# A nanobody against an ECF sigma factor

A tryptophan on one of the target's helices, next in sequence to an isoleucine, offers a binder both a broad nonpolar face and a ring NH for hydrogen bonding. The target is the sigma-24 subunit of RNA polymerase (ECF subfamily) from Actinomycetes, possibly a single domain of it, and the binder is a 119-residue nanobody. All structures and binding effects here are computed predictions, not experimental findings.

Target sequence: MKPEAEAEYREFVSARLDQLGRFAFLLCRDWHRAEDAVQKGLVKLYLHWDKTTIKSPDAYVRQVIVNVVREEARRHWFKRERSSDRLPERHHPDPGEAGSERLTMLDALSRLPKRQRIAVVLRIWEDLSVEQTAEIMACSPGTVKSQTARGLQTLRGLLSETIPEEVTT

Starting nanobody: QVQLVESGGGLVQAGGSLRLSCGASGTTSRPLGAGWYRQASGKQRELVASIIGRSYEIYADSVKGRFTISRDNAKNTVYLQMNSLKPEDTAVYYCKALFGSPGSSGDYWGQGTQVTVSS

Predicted starting complex, target first:
């Protein structure tokens, strides 16, 4: 990589590292996994920085982070299925288990389906437009709107600790 | 180490107002989200209001239209404006905030502040 291109890359990273870390943390719930996802995204961005026409480096790196998180979920599923019928004990808390101090915002986010969680984080925390979010998620703007709305509805219910059965009134 | 400190609680007449504040120390990071919970004597702790991301607000039905959550990122402070207070709003109010920074990640709770609404 030429010195000028490397300087531009370093400036991009230094301007966004904290934000990317917080984005990944909201998706992974685990700081070590978040750091790993960010590092993989930044390495991939570095390798293509001087050799490709990346229209939006920010969208590119976020897309890689999303894909890393998705791949980890698939690997964990595949690993559990292959290892035996013994299921590992769930580690995220149940809403009713220790409700007063264990239903955290991270726990509520972790209960969202992955696409809804990604959409909510990009729209609400990252304040990205529907169009920017759709680019990162590789889906239609309509899908972004519906996933965001469903995710927010679920999040409100989980944070309120009052999600009635679907048969109420 | 992150510490949350609530203030602004006290005794107030029904129909009155109070403003709760929650300040964070031990971090320079802004919270990713914050909320207010309350626990009346003999009851479960319940969500009152939450603010997530920049400006997305969530309220319990029992306080909608009367309470307003807000934040001042420059002061790293979260507020709960409580208007038209009722005796049933009497509880210990707790601040909770989510941080996502190296060395200060996860949810943190304050120690609580008493709000008593007399009839």
């Amino acid at each position: 990589m030429k010195p000028e291109a490397e300087a531009e890359y370093r400036e991009f990273v230094s301007a966004r590292l904290d934000q990317l870390g917080r984005f990944a943390f909201l998706l992974c719930r685990d700081w070590h996994r978040a750091e790993d996802a960010v590092q993989k995204g930044l390495v991939k961005l570095y390798l293509h920085w001087d050799k490709t026409t990346i229209k939006s480096p920010d969208a590119y790196v976020r897309q890689v982070i999303v894909n890393v998180v998705r791949e980890e979920a698939r690997r964990h599923w595949f690993k559990r299925e292959r290892s035996s019928d013994r299921l590992p004990e769930r580690h995220h808390p149940d809403p009713g288990e220790a409700g007063s101090e264990r239903l955290t915002m991270l726990d509520a986010l972790s209960r969202l389906p992955k696409r809804q969680r990604i959409a909510v984080v990009l729209r609400i925390w990252e304040d990205l437009s529907v169009e920017q979010t759709a680019e990162i998620m590789a889906c239609s703007p309509g899908t972004v709107k519906s996933q965001t709305a469903r995710g927010l509805q679920t999040l409100r219910g989980l944070l309120s600790e009052t999600i009635p059965e679907e048969v109420t009134t | 180490q992150v510490q949350l400190v609530e203030s602004g609680g006290g005794l107030v007449q029904a129909g009155g107002s109070l403003r709760l504040s929650c300040g964070a120390s031990g971090t320079t990071s802004r919270p990713l989200g914050a909320g207010w919970y309350r626990q009346a004597s003999g009851k479960q702790r319940e969500l009152v209001a939450s603010i997530i991301g920049r400006s997305y607000e969530i309220y319990a039905d029992s306080v909608k239209g009367r309470f307003t959550i807000s934040r001042d990122n420059a002061k790293n402070t979260v507020y709960l404006q409580m208007n038209s207070l009722k005796p049933e709003d009497t509880a210990v109010y707790y601040c909770k905030a989510l941080f996502g920074s190296p060395g200060s990640s996860g949810d943190y709770w304050g120690q609580g502040t008493q709000v008593t609404v007399s009839s």

Residues are numbered sequentially along each chain, without an antibody numbering scheme. The tryptophan is target W125, which the nanobody meets with L32 of CDR1 and I52 of CDR2. The rest of CDR2 reaches target I124, D127, L152 and R156, while CDR3 covers target F25, W31 and T104 to L106. Every substitution is made in the nanobody, and each mutant is compared with the parent sequence, meaning the best design up to that point.

## 1. I52Y and Y56L

In CDR2, I52 rests against target M105, I124 and W125. Y56 lies against target I124 and L152 and hydrogen-bonds to R156. The predicted effect of the two substitutions on binding is favorable, and the mutant becomes the parent sequence.

The nanobody shifts its position. Y52 keeps M105 and W125, while L56 gives up the hydrogen bond and nestles against target L152, L155 and R156. Binder L32, R54 and I58 add contacts with target F25, D127 and L159, respectively, and binder D107 loses its bond to the M105 backbone. A better nonpolar fit may outweigh the lost bonds, although neither substitution can be credited alone.

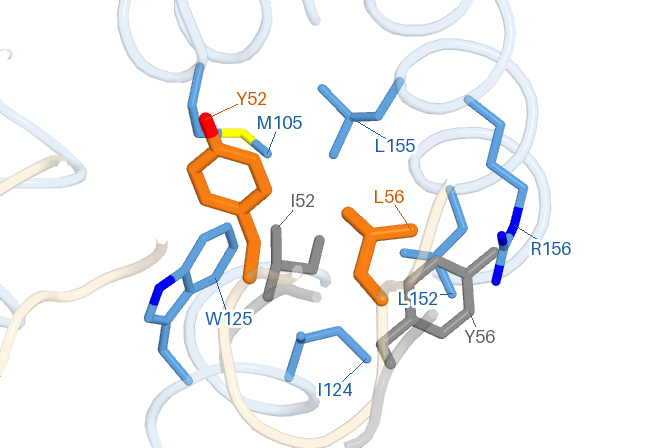
I52Y and Y56L beside target M105, I124, W125, L152, L155 and R156, with old side chains in gray, new ones in orange and target residues in blue. Here and below, any dashes link polar atoms that lie close in one sampled model; the description keeps to bonds found in a majority of the models.

## 2. I58D and D107S

I58 of CDR2 lies across target R156, L159 and S160, and D107 of CDR3 only grazes target T104. Together, I58D and D107S are predicted to weaken affinity greatly.

No reliable binding arrangement emerges. Aspartate might seem a good partner for R156, but it would also put a charge against L159 and remove a nonpolar contact. That is the likelier cause, though D107S may contribute.

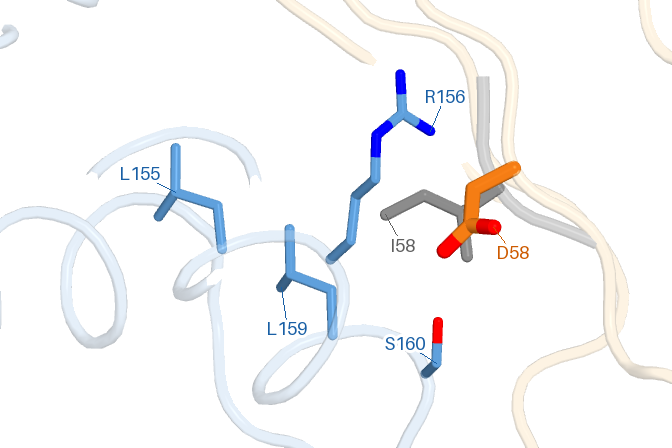
I58D, laid onto the parent's pose, with target L155, R156, L159 and S160.

## 3. G53Y

G53 of CDR2 makes only slight contact with target I124 and W125. In the model, G53Y is a severe regression from the parent sequence.

The mutant cannot be placed on the target with confidence. Glycine permits close approach and backbone angles that other residues disfavor, so tyrosine may either crowd the target or distort the loop.

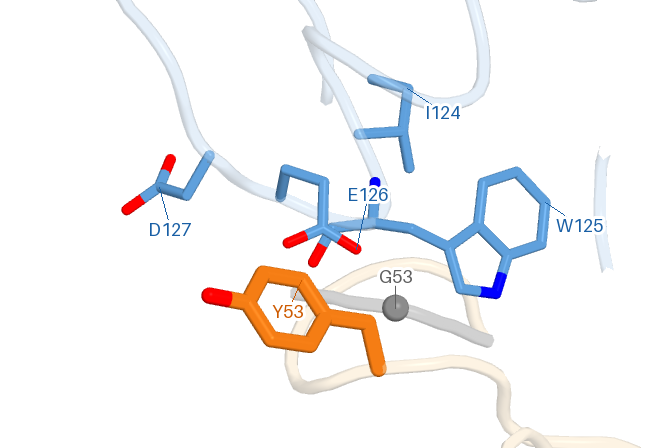
G53Y with target I124, W125, E126 and D127.

## 4. R30Q and Y52N

R30 of CDR1 sits near the like charge of target R22, and Y52 leans on target M105 and W125. Carrying R30Q and Y52N, the nanobody is probably a much weaker binder than the parent sequence.

Its position on the target becomes uncertain. Glutamine should relieve charge repulsion, so suspicion falls on asparagine, which is small and polar beside methionine and tryptophan. The pairing leaves this unproven.

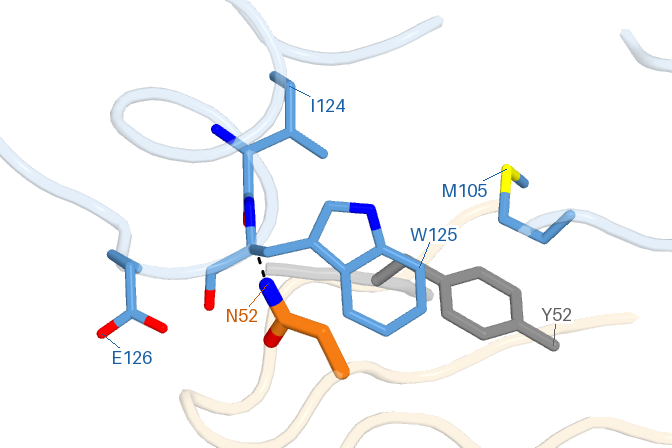
Y52N with target M105, I124, W125 and E126.

## 5. E57Y

E57 of CDR2 hydrogen-bonds through its backbone to target R156. E57Y yields a nanobody expected to grip the target more firmly, and it is carried forward.

Y57 merely brushes R156, and the hydrogen bond is no longer seen. The contacts do not explain the gain.

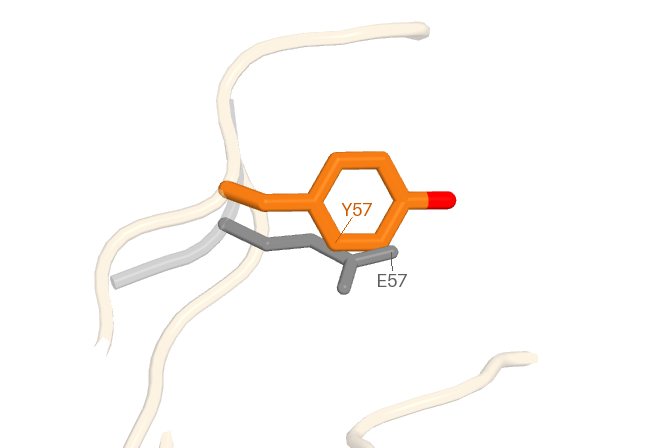
E57Y, with no target residue close enough to be drawn.

## 6. S105V

The binder's S105, in CDR3, touches target F25. The computed effect of S105V on binding is unfavorable, so serine stays.

Valine keeps F25 and also reaches target W31, yet the added contact brings no benefit. Its branched side chain may constrain the loop, or the position may need a hydroxyl.

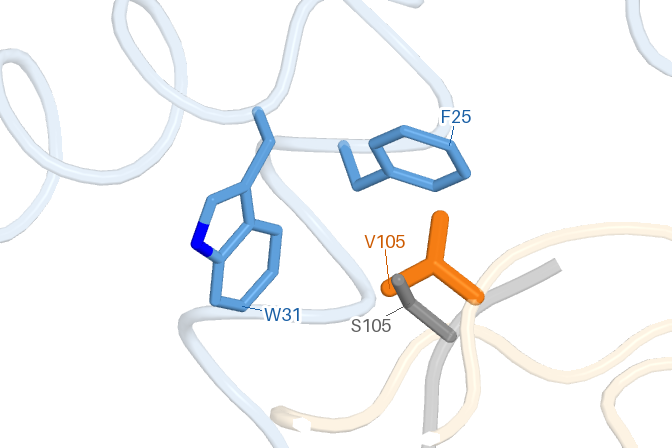
S105V with target F25 and W31.

## 7. R54V, G100A and S101N

R54 of CDR2 lies against target D127, forms a salt bridge with it, and shares a backbone-to-backbone hydrogen bond with target I124. In CDR3, G100 skims target R22, F25 and W31, and S101 skims W31. The three substitutions improve predicted affinity, and all enter the parent sequence.

The nanobody shifts again. V54 loses the salt bridge but keeps the backbone bond and the D127 contact. A100 settles against F25, and the N101 backbone hydrogen-bonds to W31. Binder S105 also gains a bond to W31, while the backbone of binder R30 loses one to R22. Better seating of CDR3 on the aromatic rings may account for the gain, but the individual contributions are unresolved.

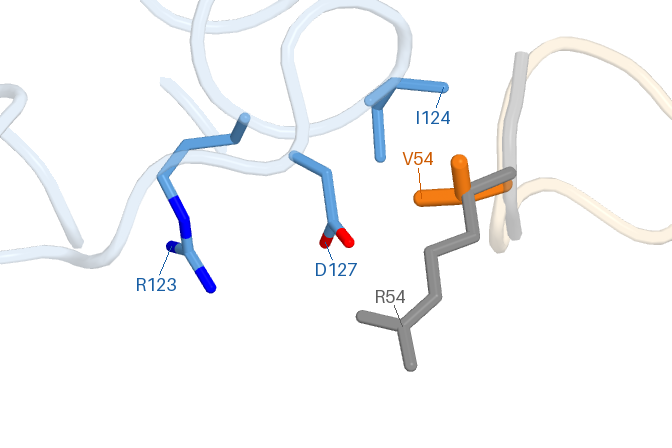
R54V with target R123, I124 and D127.

## 8. L32Y, Y52I and G106V

L32 of CDR1 contacts target L26 and W125 and bonds to W125 through its backbone. Y52 touches target M105 and W125, while G106 of CDR3 has no consistent partner. Against the parent sequence, this mutant is a steep regression in predicted binding.

No dependable complex is obtained. Isoleucine at 52 allowed binding in the starting model, which points tentatively to the other substitutions: tyrosine may crowd the surface near L26, or valine may restrict CDR3.

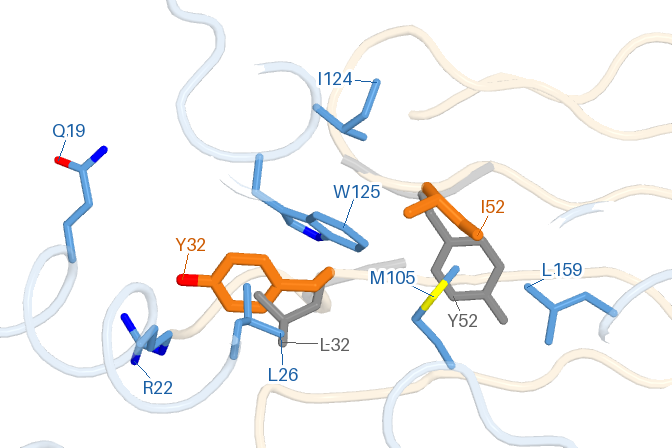
L32Y and Y52I, laid onto the parent's pose, with target Q19, R22, L26, M105, I124, W125 and L159.

## 9. S29E, G53M and L56E

S29 of CDR1 makes no lasting target contact, G53 sits lightly against target I124 and W125, and L56 rests on target L152 and R156. With these substitutions, the nanobody is expected to be a far weaker binder than the parent sequence.

The model finds no convincing placement. Methionine fills the position where tyrosine was poorly tolerated, and glutamate at 56 brings a charge next to L152. Either could suffice, and the role of S29E is unknown.

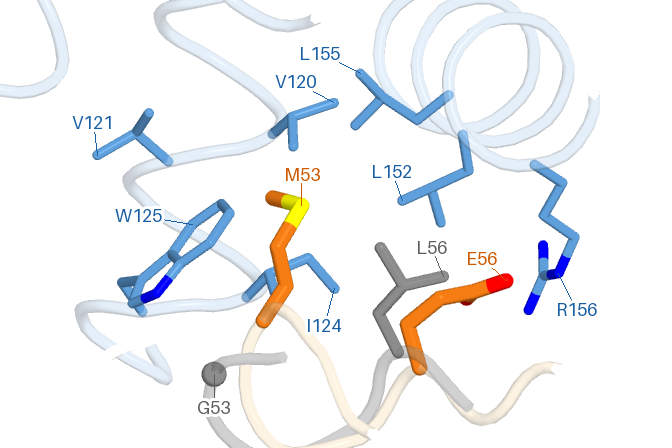
G53M and L56E, laid onto the parent's pose, with target V120, V121, I124, W125, L152, L155 and R156.

## 10. L32F and V54I

L32 adjoins target L26 and W125, and V54 touches target D127 while bonding to the I124 backbone. L32F with V54I gives a nanobody predicted to hold the target less firmly, and the parent sequence is retained.

Both positions keep their backbone bonds. F32 additionally reaches target R22 and F25, and I54 adds side-chain contact with I124. Binder R30 regains its bond to R22, and binder Y52 and L56 pick up target L159 and L155, respectively. These gains do not explain the decline, though the extra bulk may introduce strain.

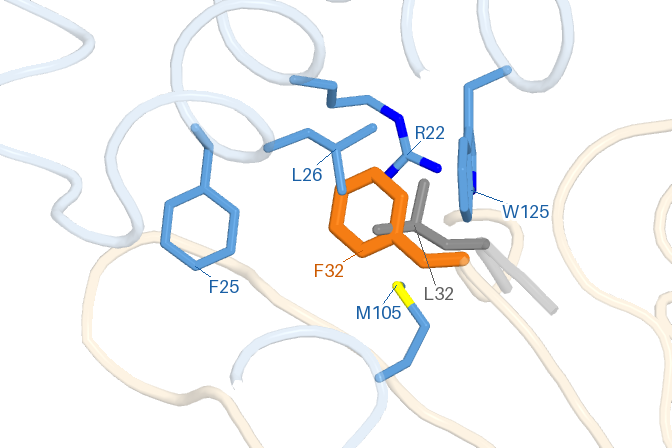
L32F with target R22, F25, L26, M105 and W125.

## 11. V54Y

V54 lies beside target D127, with its backbone paired to that of target I124. The modelled effect of V54Y on binding is essentially null, and valine remains.

Tyrosine preserves both interactions and adds target W125, while binder L56 gains target I124. Position 54 appears to have room for a large ring without profiting from it. This hints that L32F is the costlier substitution in mutant 10.

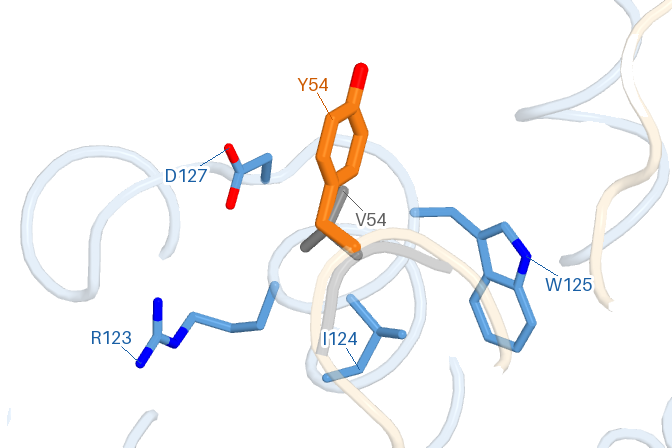
V54Y with target R123, I124, W125 and D127.

## 12. N101D

N101 of CDR3 hydrogen-bonds through its backbone to target W31. N101D leaves predicted affinity about as it is and is not adopted.

Aspartate, similar in shape but charged, retains only a glancing contact with W31. The backbone bond therefore seems to contribute little, unless another effect offsets its loss.

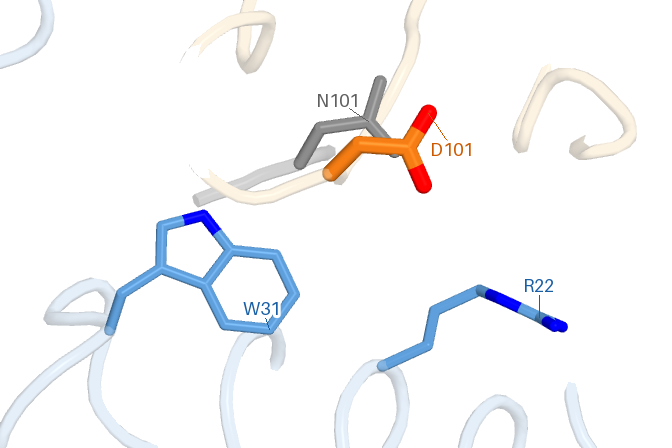
N101D with target R22 and W31.

## 13. V54G and A100M

V54 contacts target D127 and the I124 backbone, and A100 sits against target F25. In computed binding, V54G with A100M falls far behind the parent sequence.

G54 keeps the backbone bond but loses D127. M100 spreads over target R22, F25 and W31, and binder N101 loses its bond to W31. Mutant 12 loses that bond at little cost, so a loosened CDR2 or a crowded CDR3 is the more plausible explanation.

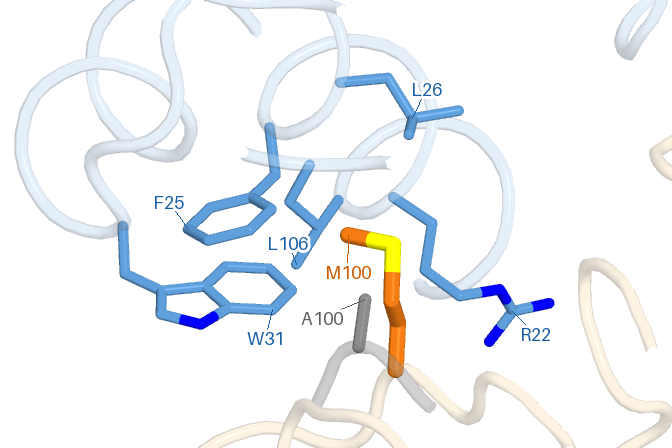
A100M with target R22, F25, L26, W31 and L106.

## 14. Y52L, L56S and A100P

Y52 covers target M105 and W125, L56 meets target L152 and R156, and A100 touches target F25. Carrying all three substitutions, the nanobody is probably a much poorer binder than the parent sequence.

No trustworthy binding geometry results. Leucine and serine both reduce the nonpolar surface of CDR2, and proline restricts the CDR3 backbone. The loss cannot be divided among them.

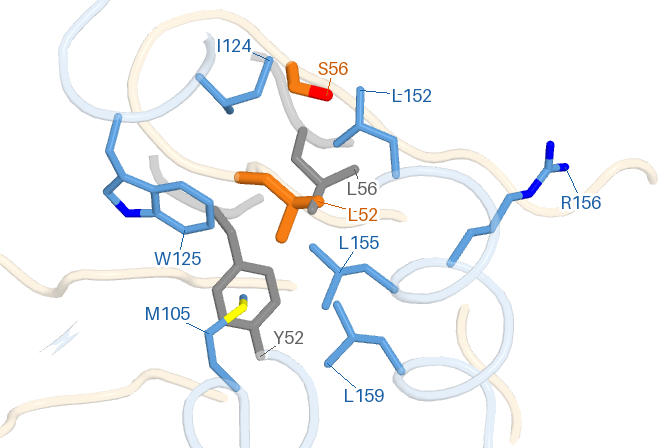
Y52L and L56S with target M105, I124, W125, L152, L155, R156 and L159.

## 15. G53S and S55G

In CDR2, G53 grazes target I124 and W125, and S55 grazes I124. G53S with S55G yields a nanobody predicted to grip the target far less firmly.

Again, the complex cannot be modelled with confidence. Even a small side chain may upset position 53, as larger ones appear to, although glycine at 55 could also destabilize the loop.

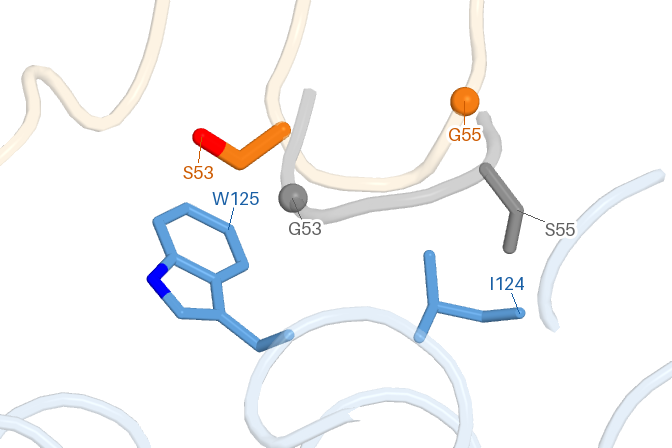
G53S and S55G with target I124 and W125.

## What the target favors

The best design is mutant 7, which combines I52Y, R54V, Y56L, E57Y, G100A and S101N. It is predicted to bind far better than the starting nanobody, and its interface is modelled with confidence.

Final nanobody: QVQLVESGGGLVQAGGSLRLSCGASGTTSRPLGAGWYRQASGKQRELVASIYGVSLYIYADSVKGRFTISRDNAKNTVYLQMNSLKPEDTAVYYCKALFANPGSSGDYWGQGTQVTVSS

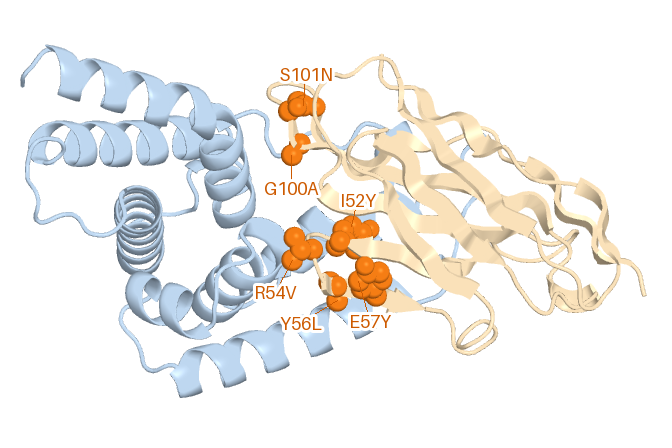
The whole final complex, with the target in pale blue, the binder in pale orange and side chains that differ from the start as orange spheres.

The predictions favor a largely nonpolar interface anchored by backbone hydrogen bonds. Around target W125, they favor leucine at binder position 32 and tyrosine at 52, with binder L98 covering neighboring M105 and L106. Along target L152, R156 and L159, they favor aliphatic side chains at binder 56 and 58. Tyrosine at 57 helps for reasons the contacts leave open. Binder position 54 pairs with the target I124 backbone and accepts valine or tyrosine, with no apparent need for a salt bridge to D127.

Against target F25 and W31, the preferred CDR3 is compact, with alanine at 100, asparagine or aspartate at 101, the untested proline at 102, and serine at 105.

The predictions argue most directly against tyrosine in place of binder G53 and valine in place of binder S105. Combined substitutions also caution against any other side chain at 53, small polar or acidic residues at 52, 56 and 58, glycine at 54, and extra bulk at 32 or 100. On this surface, added contacts alone do not ensure better predicted binding.